Minibinder design against a betaproteobacterial ABC transporter substrate-binding protein

The target was an ABC transporter substrate-binding protein from Betaproteobacteria.

Target sequence: MTKFLLSLLLVPLSAIAQQYPSKPIRVVVPYTAGGPADLLVRGLGQKLNEVWGQQVVVENKPGANEIIAAQDIAKSPADGYNYLLASDAVFSLNQYLYSKLPYDPAKDFAPVGRVVTANLMLVVRPGLPAASVKELVDYAKKNPGKLNYGSVGAGGVNHLAFAWFNTLNGLEMQHVPYKGLVQGLQDVMTDRLDAMFAVIGGAAPLLKAGKMKGLAVSGQSRNALIPDVPTFTEAGLANFDASFYFALAAPAGTPRGLLEKFAAESGKIVTSPEFKEKYLANLGFEAVRDTPQDFAAFLVKDRELAAKKVKASGAKLD

Starting binder sequence: MDFEDLLKLVREFFENEEPDELSYVSIIAGIKYLNEEEKERLIKELEKYKNALAEFLIEYIRR

A model of the two together, with the target as the first chain:
């Protein structure tokens, strides 16, 4: 009855003991607590804990255009218990924005998947004599170098998106970097700044109040917060990308089966009606459900576009 | 996000030299769920900030 029969019964127990997850999961976020990415990850973590019975511990590590958080996860154990939630800054943009980058986005991470896309809206000052993308382009061509667009700093998504918009349309609109969003939005609202790319959830109330005009949104469909604003494709600029995303990654070498399990459950949660209503809809964010392979393939294209956007902008952060 | 967290986020947004754009988006979303006492408290907080965006948010809360 013997140790040999007990050893045969223990083989299934050893397989059960390799169950994932079997301990708390760490997710590093490069933003201060209380922001939408932080709340999103904490909400996702709560749902994962309900499904798996393991806590998701969120650590906030802001700084250096998300580089501090990226380095932490790049050096972490590749055991499926350490993840980064970060933007396209980490995965696609920083390699072009910095001459010396202390991590390699292609070699140091294993892709898990995007979780949301934040589409931007092209907004213009209320007194601008343009009510469509076509009218803005025509007006800007008749007034070369006379129109200004804002951003919340060189190399930020508003800067890169508008510099690319300039390039694609042959425009000479001038960049005005603001220290923060308050000053940029105030200047659009008060006719002091001609145009800006803005996050849809923040700009929508200003549009509805007539404080600015919305000309187009990025993304493949109109946003439910502002159904009267066309996509760039509908407005005649096919597939123009003025979006950013938040995505999950793990340290390079993390086993594929663990990446797939984390991606599958995370994707199921973020695309659920409950999660979308609570965390995404009021912000104008759209859920994304990637496999690790889907995100890896997306990153090839995203990095090619990032090179073009950064070049068009002339931005360097070091 | 509870109301005290929203107040903290509003203070950080308007008082920091380089506020996070996504913090603004969270403030807009949080206003949707305020009761009348919370609206009054948030309006009083926003009155401390003398700029067009704070004035807009006060009007937005009152709608």
């Amino acid at each position: 009855m013997t140790k040999f029969l007990l050893s045969l019964l223990l083989v299934p127990l050893s397989a059960i003991a390799q169950q994932y997850p079997s301990k708390p999961i760490r997710v590093v976020v490069p933003y201060t607590a209380g922001g939408p990415a932080d709340l999103l990850v904490r909400g996702l973590g709560q749902k994962l804990n309900e499904v798996w019975g393991q806590q998701v511990v969120v650590e906030n590590k802001p700084g250096a255009n998300e580089i501090i958080a990226a380095q932490d996860i790049a050096k972490s154990p590749a055991d499926g218990y350490n993840y980064l939630l970060a933007s396209d800054a980490v995965f696609s943009l920083n390699q072009y924005l910095y001459s010396k980058l202390p991590y390699d986005p292609a070699k140091d991470f294993a892709p898990v998947g995007r979780v949301v896309t934040a589409n931007l809206m092209l907004v213009v000052r209320p007194g601008l004599p343009a009510a469509s993308v076509k009218e803005l382009v025509d007006y800007a061509k008749k007034n070369p170098g006379k129109l200004n667009y804002g951003s919340v700093g060189a190399g930020g998504v508003n800067h890169l998106a508008f510099a690319w918009f300039n390039t694609l349309n042959g425009l000479e609109m001038q960049h005005v970097p603001y220290k923060g969003l308050v000053q940029g939005l105030q200047d659009v609202m008060t006719d002091r700044l001609d145009a800006m790319f803005a996050v849809i959830g923040g700009a929508a109330p200003l549009l509805k109040a007539g404080k600015m005009k919305g000309l187009a949104v990025s993304g493949q469909s109109r946003n439910a917060l502002i159904p009267d604003v066309p996509t760039f494709t509908e407005a005649g600029l096919a597939n123009f990308d003025a979006s950013f995303y938040f995505a999950l990654a793990a340290p390079a070498g993390t086993p594929r089966g663990l990446l797939e399990k984390f991606a599958a459950e995370s994707g199921k949660i973020v695309t659920s009606p409950e999660f979308k209503e609570k965390y995404l809809a009021n912000l104008g964010f759209e859920a994304v459900r990637d496999t690790p392979q889907d995100f890896a393939a997306f990153l090839v294209k995203d990095r090619e576009l990032a090179a073009k956007k950064v070049k068009a902008s002339g931005a360097k952060l070091d | 996000m509870d109301f005290e967290d929203l107040l903290k986020l509003v203070r950080e947004f308007f008082e920091n030299e380089e506020p996070d754009e996504l913090s603004y988006v969270s403030i807009i979303a949080g206003i949707k769920y305020l009761n009348e006492e919370e609206k009054e408290r948030l309006i009083k907080e926003l009155e401390k900030y003398k700029n067009a965006l704070a004035e807009f948010l006060i009007e937005y809360i009152r709608r």

All structures and outcomes described here were computed from predicted models of the binding interface, and none was measured.

The predicted binding verdict on F14→L and S23→L in the binder was much worse than for the starting design. F14, in helix 1, had rested against target V182, while S23, in helix 2, had only grazed target P36. The variant could not be placed reliably on the target, so its new contacts were unknown. Losing the aromatic ring or crowding the serine's position could each have been responsible. The starting design was kept.

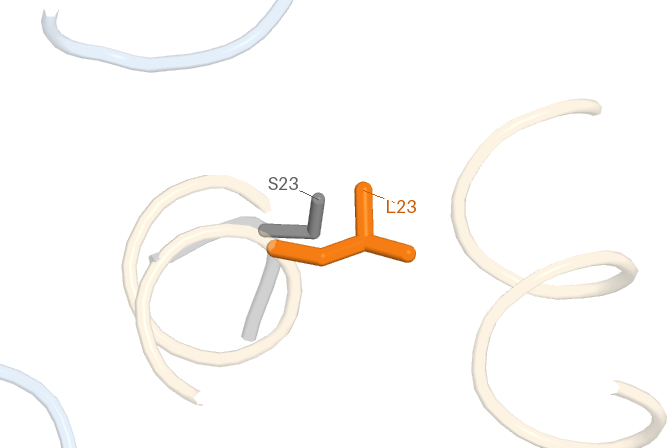
Binder replacement S23→L, with the old side chain gray and the new one orange; target residues, blue in close-ups, are too distant to appear here. These views use one predicted model apiece and draw its polar contacts as dashes; only those that persist from model to model count as bonds in the text.

Once V25→M was in the binder sequence, predicted affinity was lower. From helix 2, valine had touched target V199, G201 and L283. Methionine retained only L283, and binder L22 also lost its contact with target F244. A long, flexible side chain apparently fitted this patch less well than a compact, branched one, and valine stayed.

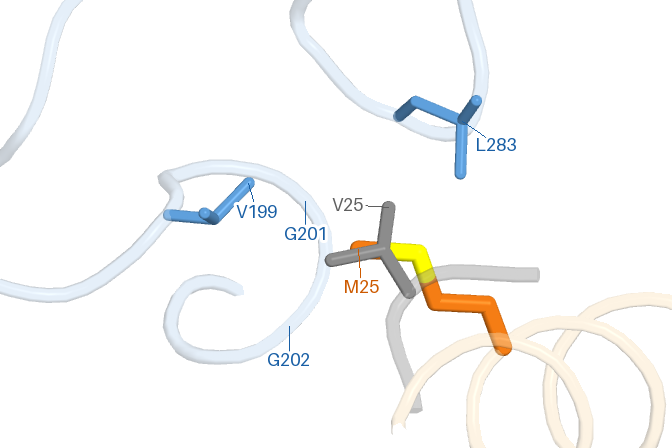
Binder replacement V25→M beside target V199, G201, G202 and L283.

With I28→V and A52→E in the binder, modelled binding improved. The smaller valine in helix 2 still met target P205. In helix 4, glutamate preserved the backbone hydrogen bond to target Q186, but lay against target T190 where alanine had lain against Q186. This variant alone could not show which replacement helped, and both were carried forward.

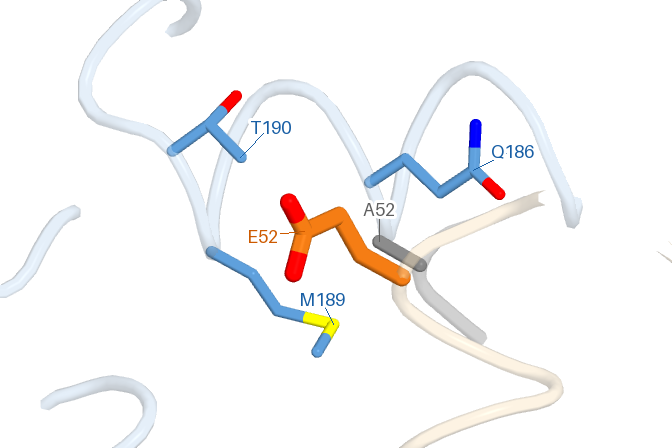
Binder replacement A52→E beside target Q186, M189 and T190.

For E18→D and L22→D in the binder, the computed verdict was far weaker binding than the best design so far. Loop residue E18 had leaned on target K179, and L22 in helix 2 had sat against target P36 and F244. No dependable bound arrangement emerged for the variant. Burying a carboxylate among nonpolar rings was a likely cost, although the shorter side chain at position 18 may have contributed. Neither replacement was kept.

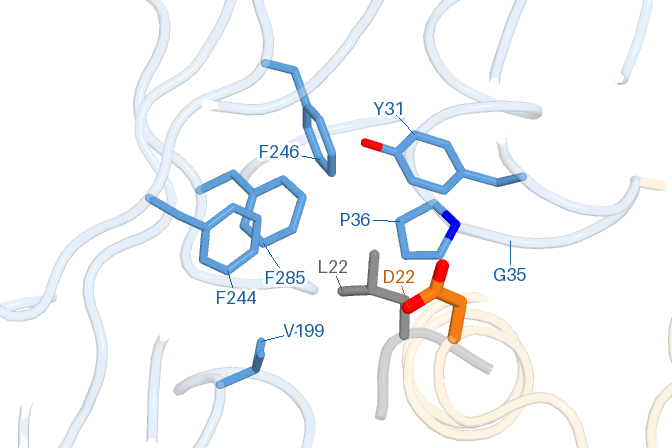
Binder replacement L22→D among target residues including P36, V199, F244, F246 and F285.

Once the binder carried Y60→F, its expected affinity fell. Both rings reached target P205 from helix 4, so the contacts did not explain why removing the hydroxyl mattered. Tyrosine was retained.

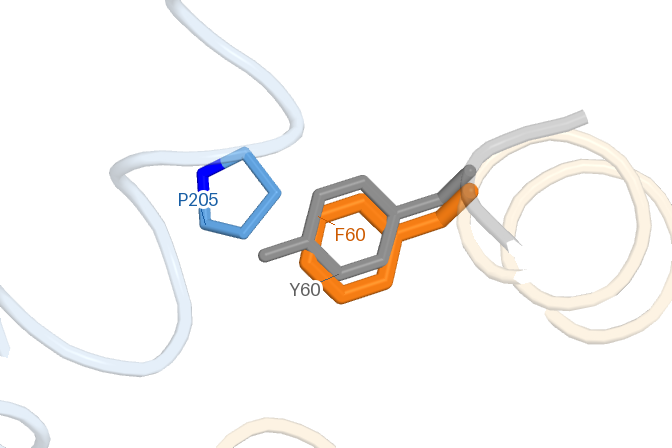
Binder replacement Y60→F beside target P205.

With Y24→F in binder helix 2, predicted binding weakened. Phenylalanine still touched target L181, L185 and G202, but could not make tyrosine's hydrogen bond to the G202 backbone. Elsewhere, binder L53 gained target M189, while binder F14 and E21 lost their packing against target V182 and V199, respectively. The hydroxyl probably helped hold the ring and its helix in place, and the replacement was dropped.

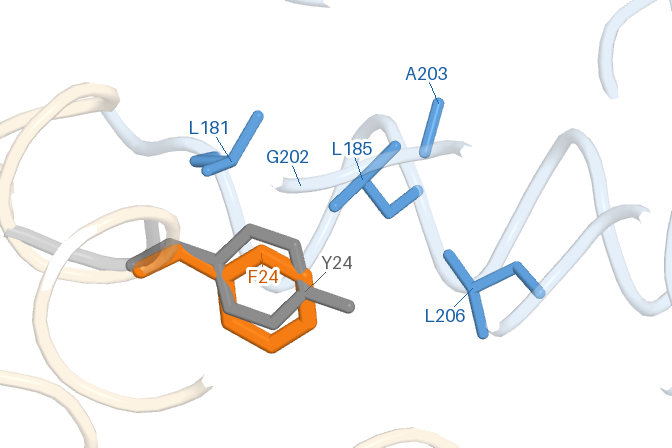
Binder replacement Y24→F beside target L181, L185, G202, A203 and L206.

The modelled verdict on E17→Y and E21→Y in the binder was that binding worsened. Loop position 17 was marginal either way, brushing target K179 and G180 as glutamate and target T32 as tyrosine. In helix 2, E21 had hydrogen-bonded to target N158 and the V199 backbone while lying against L181 and V199. Y21 touched target V152 and V199 without those bonds, and binder E18 lost target K179. The missing hydrogen bonds were a plausible cause, though the replacements were not tested separately. Both glutamates stayed.

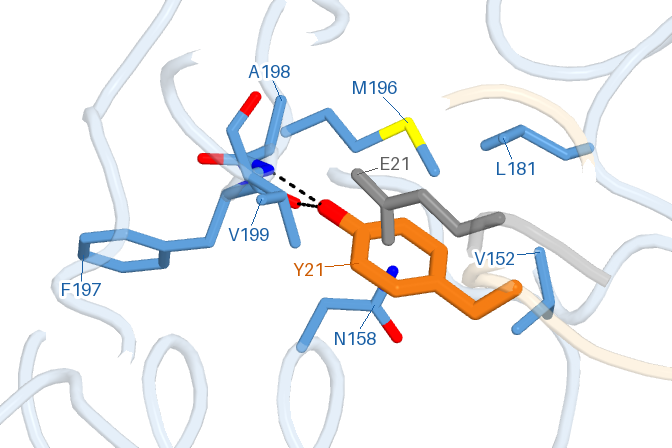
Binder replacement E21→Y among target residues including V152, N158, L181 and V199.

Once L7→E and E55→K were in the binder, predicted affinity was higher. Neither position 7 in helix 1 nor position 55 in helix 4 made a lasting target contact, before or after. The only gain at the interface was that binder E52 settled against target Q186. An indirect effect through the binder's charge distribution or helix positioning was possible, but the contacts offered little explanation. Both replacements joined the best design so far.

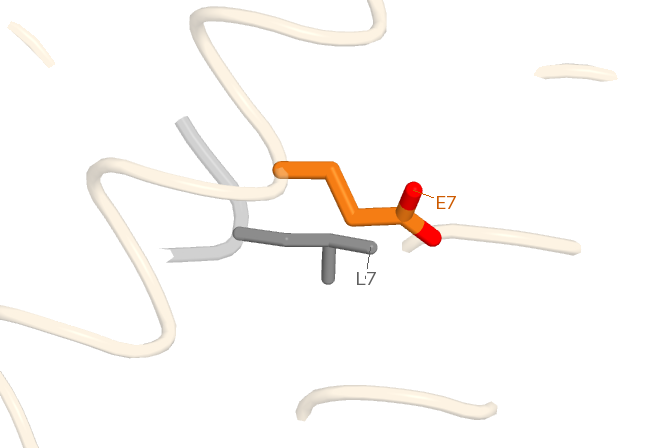
Binder replacement L7→E, with no target residue near enough to be shown.

With Y33→A and F56→D in the binder, computed binding weakened sharply. Y33 in helix 2 had touched and hydrogen-bonded to target N282, and F56 in helix 4 had spread across target M189, P205, L206, A209 and K211. The variant's position on the target was too uncertain to assign new contacts. Alanine removed a hydrogen-bonding group and aspartate presented a charge to a mostly nonpolar surface, either of which could have been costly. Both were discarded.

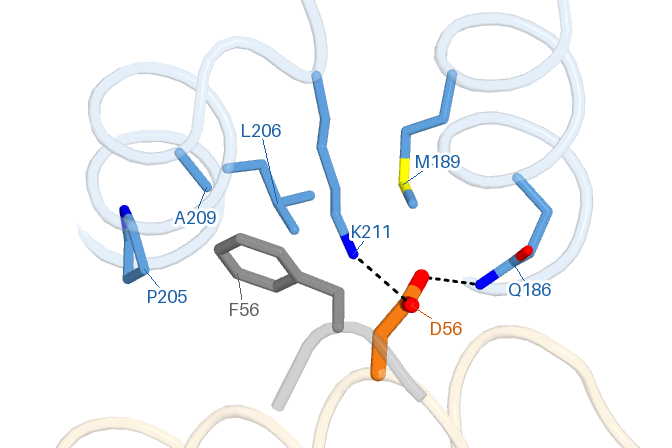
Binder replacement F56→D beside target Q186, M189, P205, L206, A209 and K211.

For V28→I in the binder, which restored the starting residue in helix 2, the predicted verdict was worse binding. Either side chain contacted target P205, and the only loss was between binder E18 and target K179. The contacts left the reason unclear, but this isolated reversal suggested that valine had contributed to the earlier gain alongside A52→E. Valine remained.

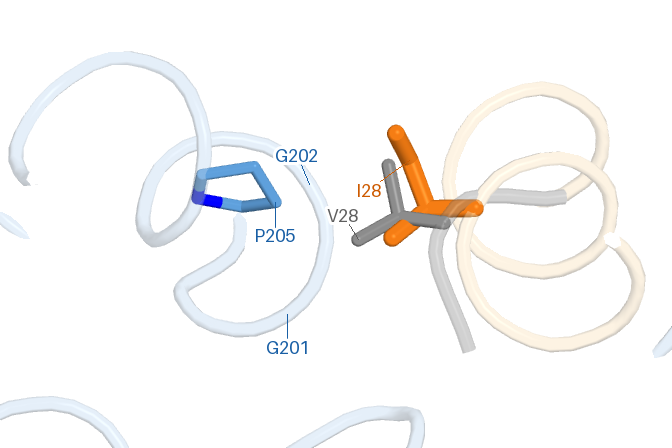
Binder replacement V28→I beside target G201, G202 and P205.

Once P19→N was in the loop between binder helices 1 and 2, modelled affinity was much higher. Proline had simply rested on target G180. Asparagine touched both G180 and V182, hydrogen-bonded to the backbone of target L181 and V182, and formed a backbone-to-backbone hydrogen bond with L181. Binder E17, K32 and N51 also gained packing against target K179, N282 and V182, respectively, while binder E18 lost K179.

Proline has neither a backbone NH nor a polar side chain, and asparagine supplies both. Because target L181 and V182 lie where a loop enters a helix, the new residue probably satisfied backbone groups left exposed at the helix end. The replacement was carried forward.

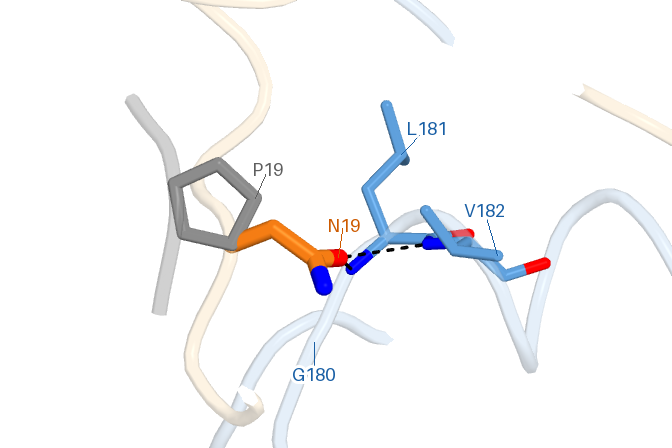
Binder replacement P19→N beside target G180, L181 and V182.

With V25→I and F56→L in the binder, binding was predicted to weaken. In helix 2, isoleucine kept target V199 and L283, lost G201, and reached P36 and F285. In helix 4, leucine kept target P205, L206 and K211 but lost A209. Binder L22, A29 and L53 gained target F246, L283 and M189, respectively, so broader contact did not guarantee a better result. Extra bulk at position 25 or the missing ring at 56 may have impaired the fit, and neither replacement was kept.

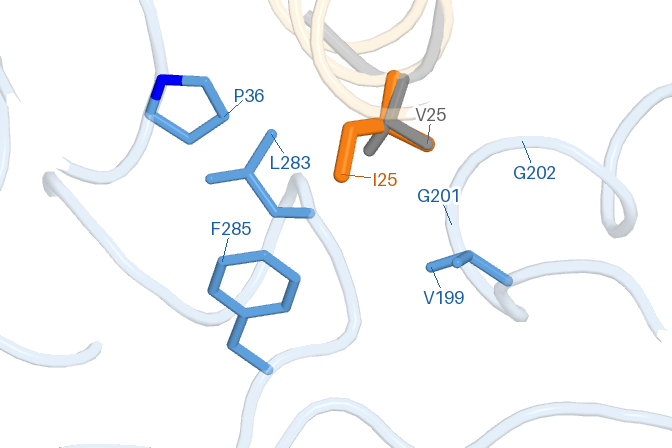
Binder replacement V25→I beside target P36, V199, G201, G202, L283 and F285.

The computed verdict on E40→K and Y60→F in the binder was roughly steady binding. Position 40, in helix 3, had no persistent target contact with either side chain. Position 60 still met target P205, and binder A29 gained target L283. Since Y60→F alone had been unfavorable, E40→K or the replacements adopted in between may have offset its cost. The best design so far was left unchanged.

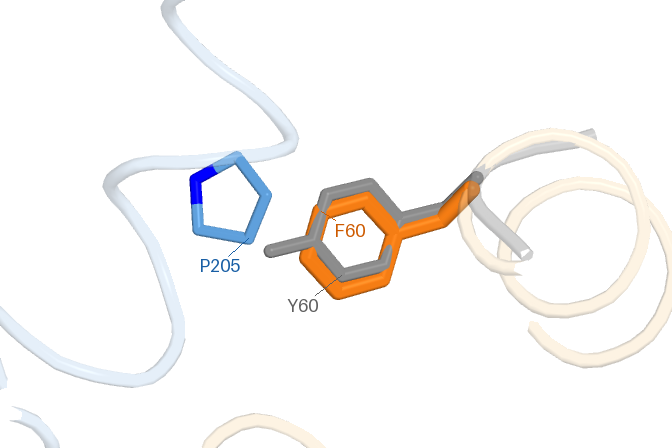
Binder replacement Y60→F next to target P205.

Once F13→I and A29→I were in the binder, expected affinity was far lower. Position 13 in helix 1 still touched target V182, and position 29 in helix 2 added target L283 to its contact with N282. Binder L22 gained target F246 and F285, but the loop's interactions shifted. Binder E17 lost its salt bridge to target K179, while binder N19 lost its packing against target V182 and moved its backbone-to-backbone hydrogen bond from target L181 to K179. Either isoleucine may have altered the binder's seating enough to disturb that loop. Both were rejected.

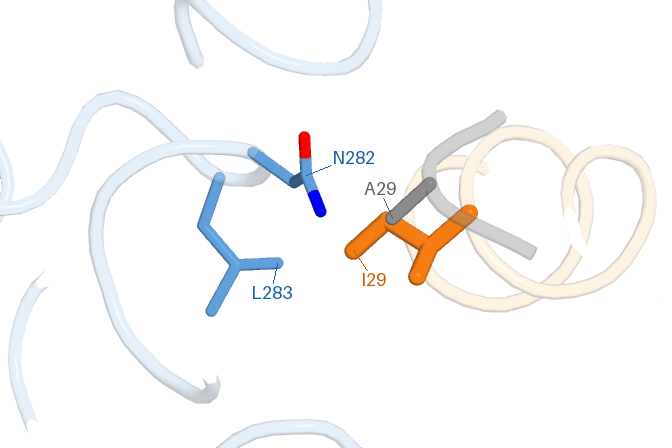
Binder replacement A29→I beside target N282 and L283.

The best design overall carried L7→E, P19→N, I28→V, A52→E and E55→K. Its predicted binding was far better than the starting design's, and its interface was modelled with confidence.

Final binder sequence: MDFEDLEKLVREFFENEENDELSYVSIVAGIKYLNEEEKERLIKELEKYKNELAKFLIEYIRR

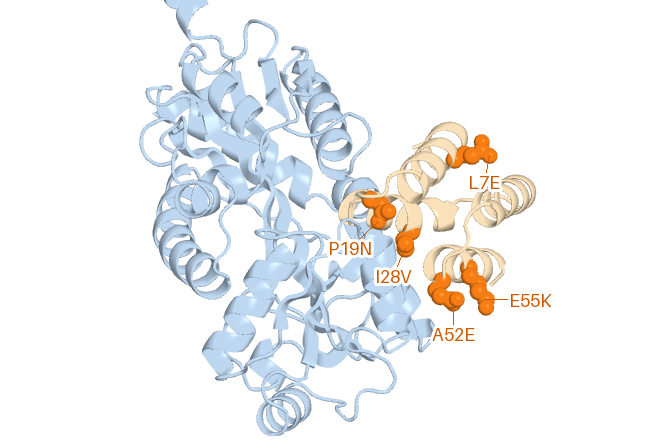
The whole final complex, with the target pale blue, the binder pale orange, and side chains that differ from the start shown as orange spheres.

The predictions favored a binder that combined hydrogen bonds to the target's backbone with closely fitted nonpolar side chains. The clearest preferences among the hydrogen-bonding positions were asparagine at binder position 19, facing target L181 and V182, and tyrosine at 24, reaching target G202. Compact valines were preferred at binder position 25, against target V199, G201 and L283, and at 28, against target P205.

Paired replacements gave less direct support for binder E21 at target N158 and V199, binder L22 at target P36 and F244, binder Y33 at target N282, and binder F56 on the patch around target P205 and L206. Tyrosine was the safer ring at binder position 60. Binder E7, E52 and K55 came from favorable variants, although their individual contributions remained unknown.

The predictions argued against aspartate facing the nonpolar patches, larger side chains at binder positions 25 and 28, and extra packing gained at the expense of the loop's polar contacts with target K179, L181 and V182. Binder F13, F14, S23 and A29 also warranted caution, since each was replaced only in a pair that sharply weakened predicted binding.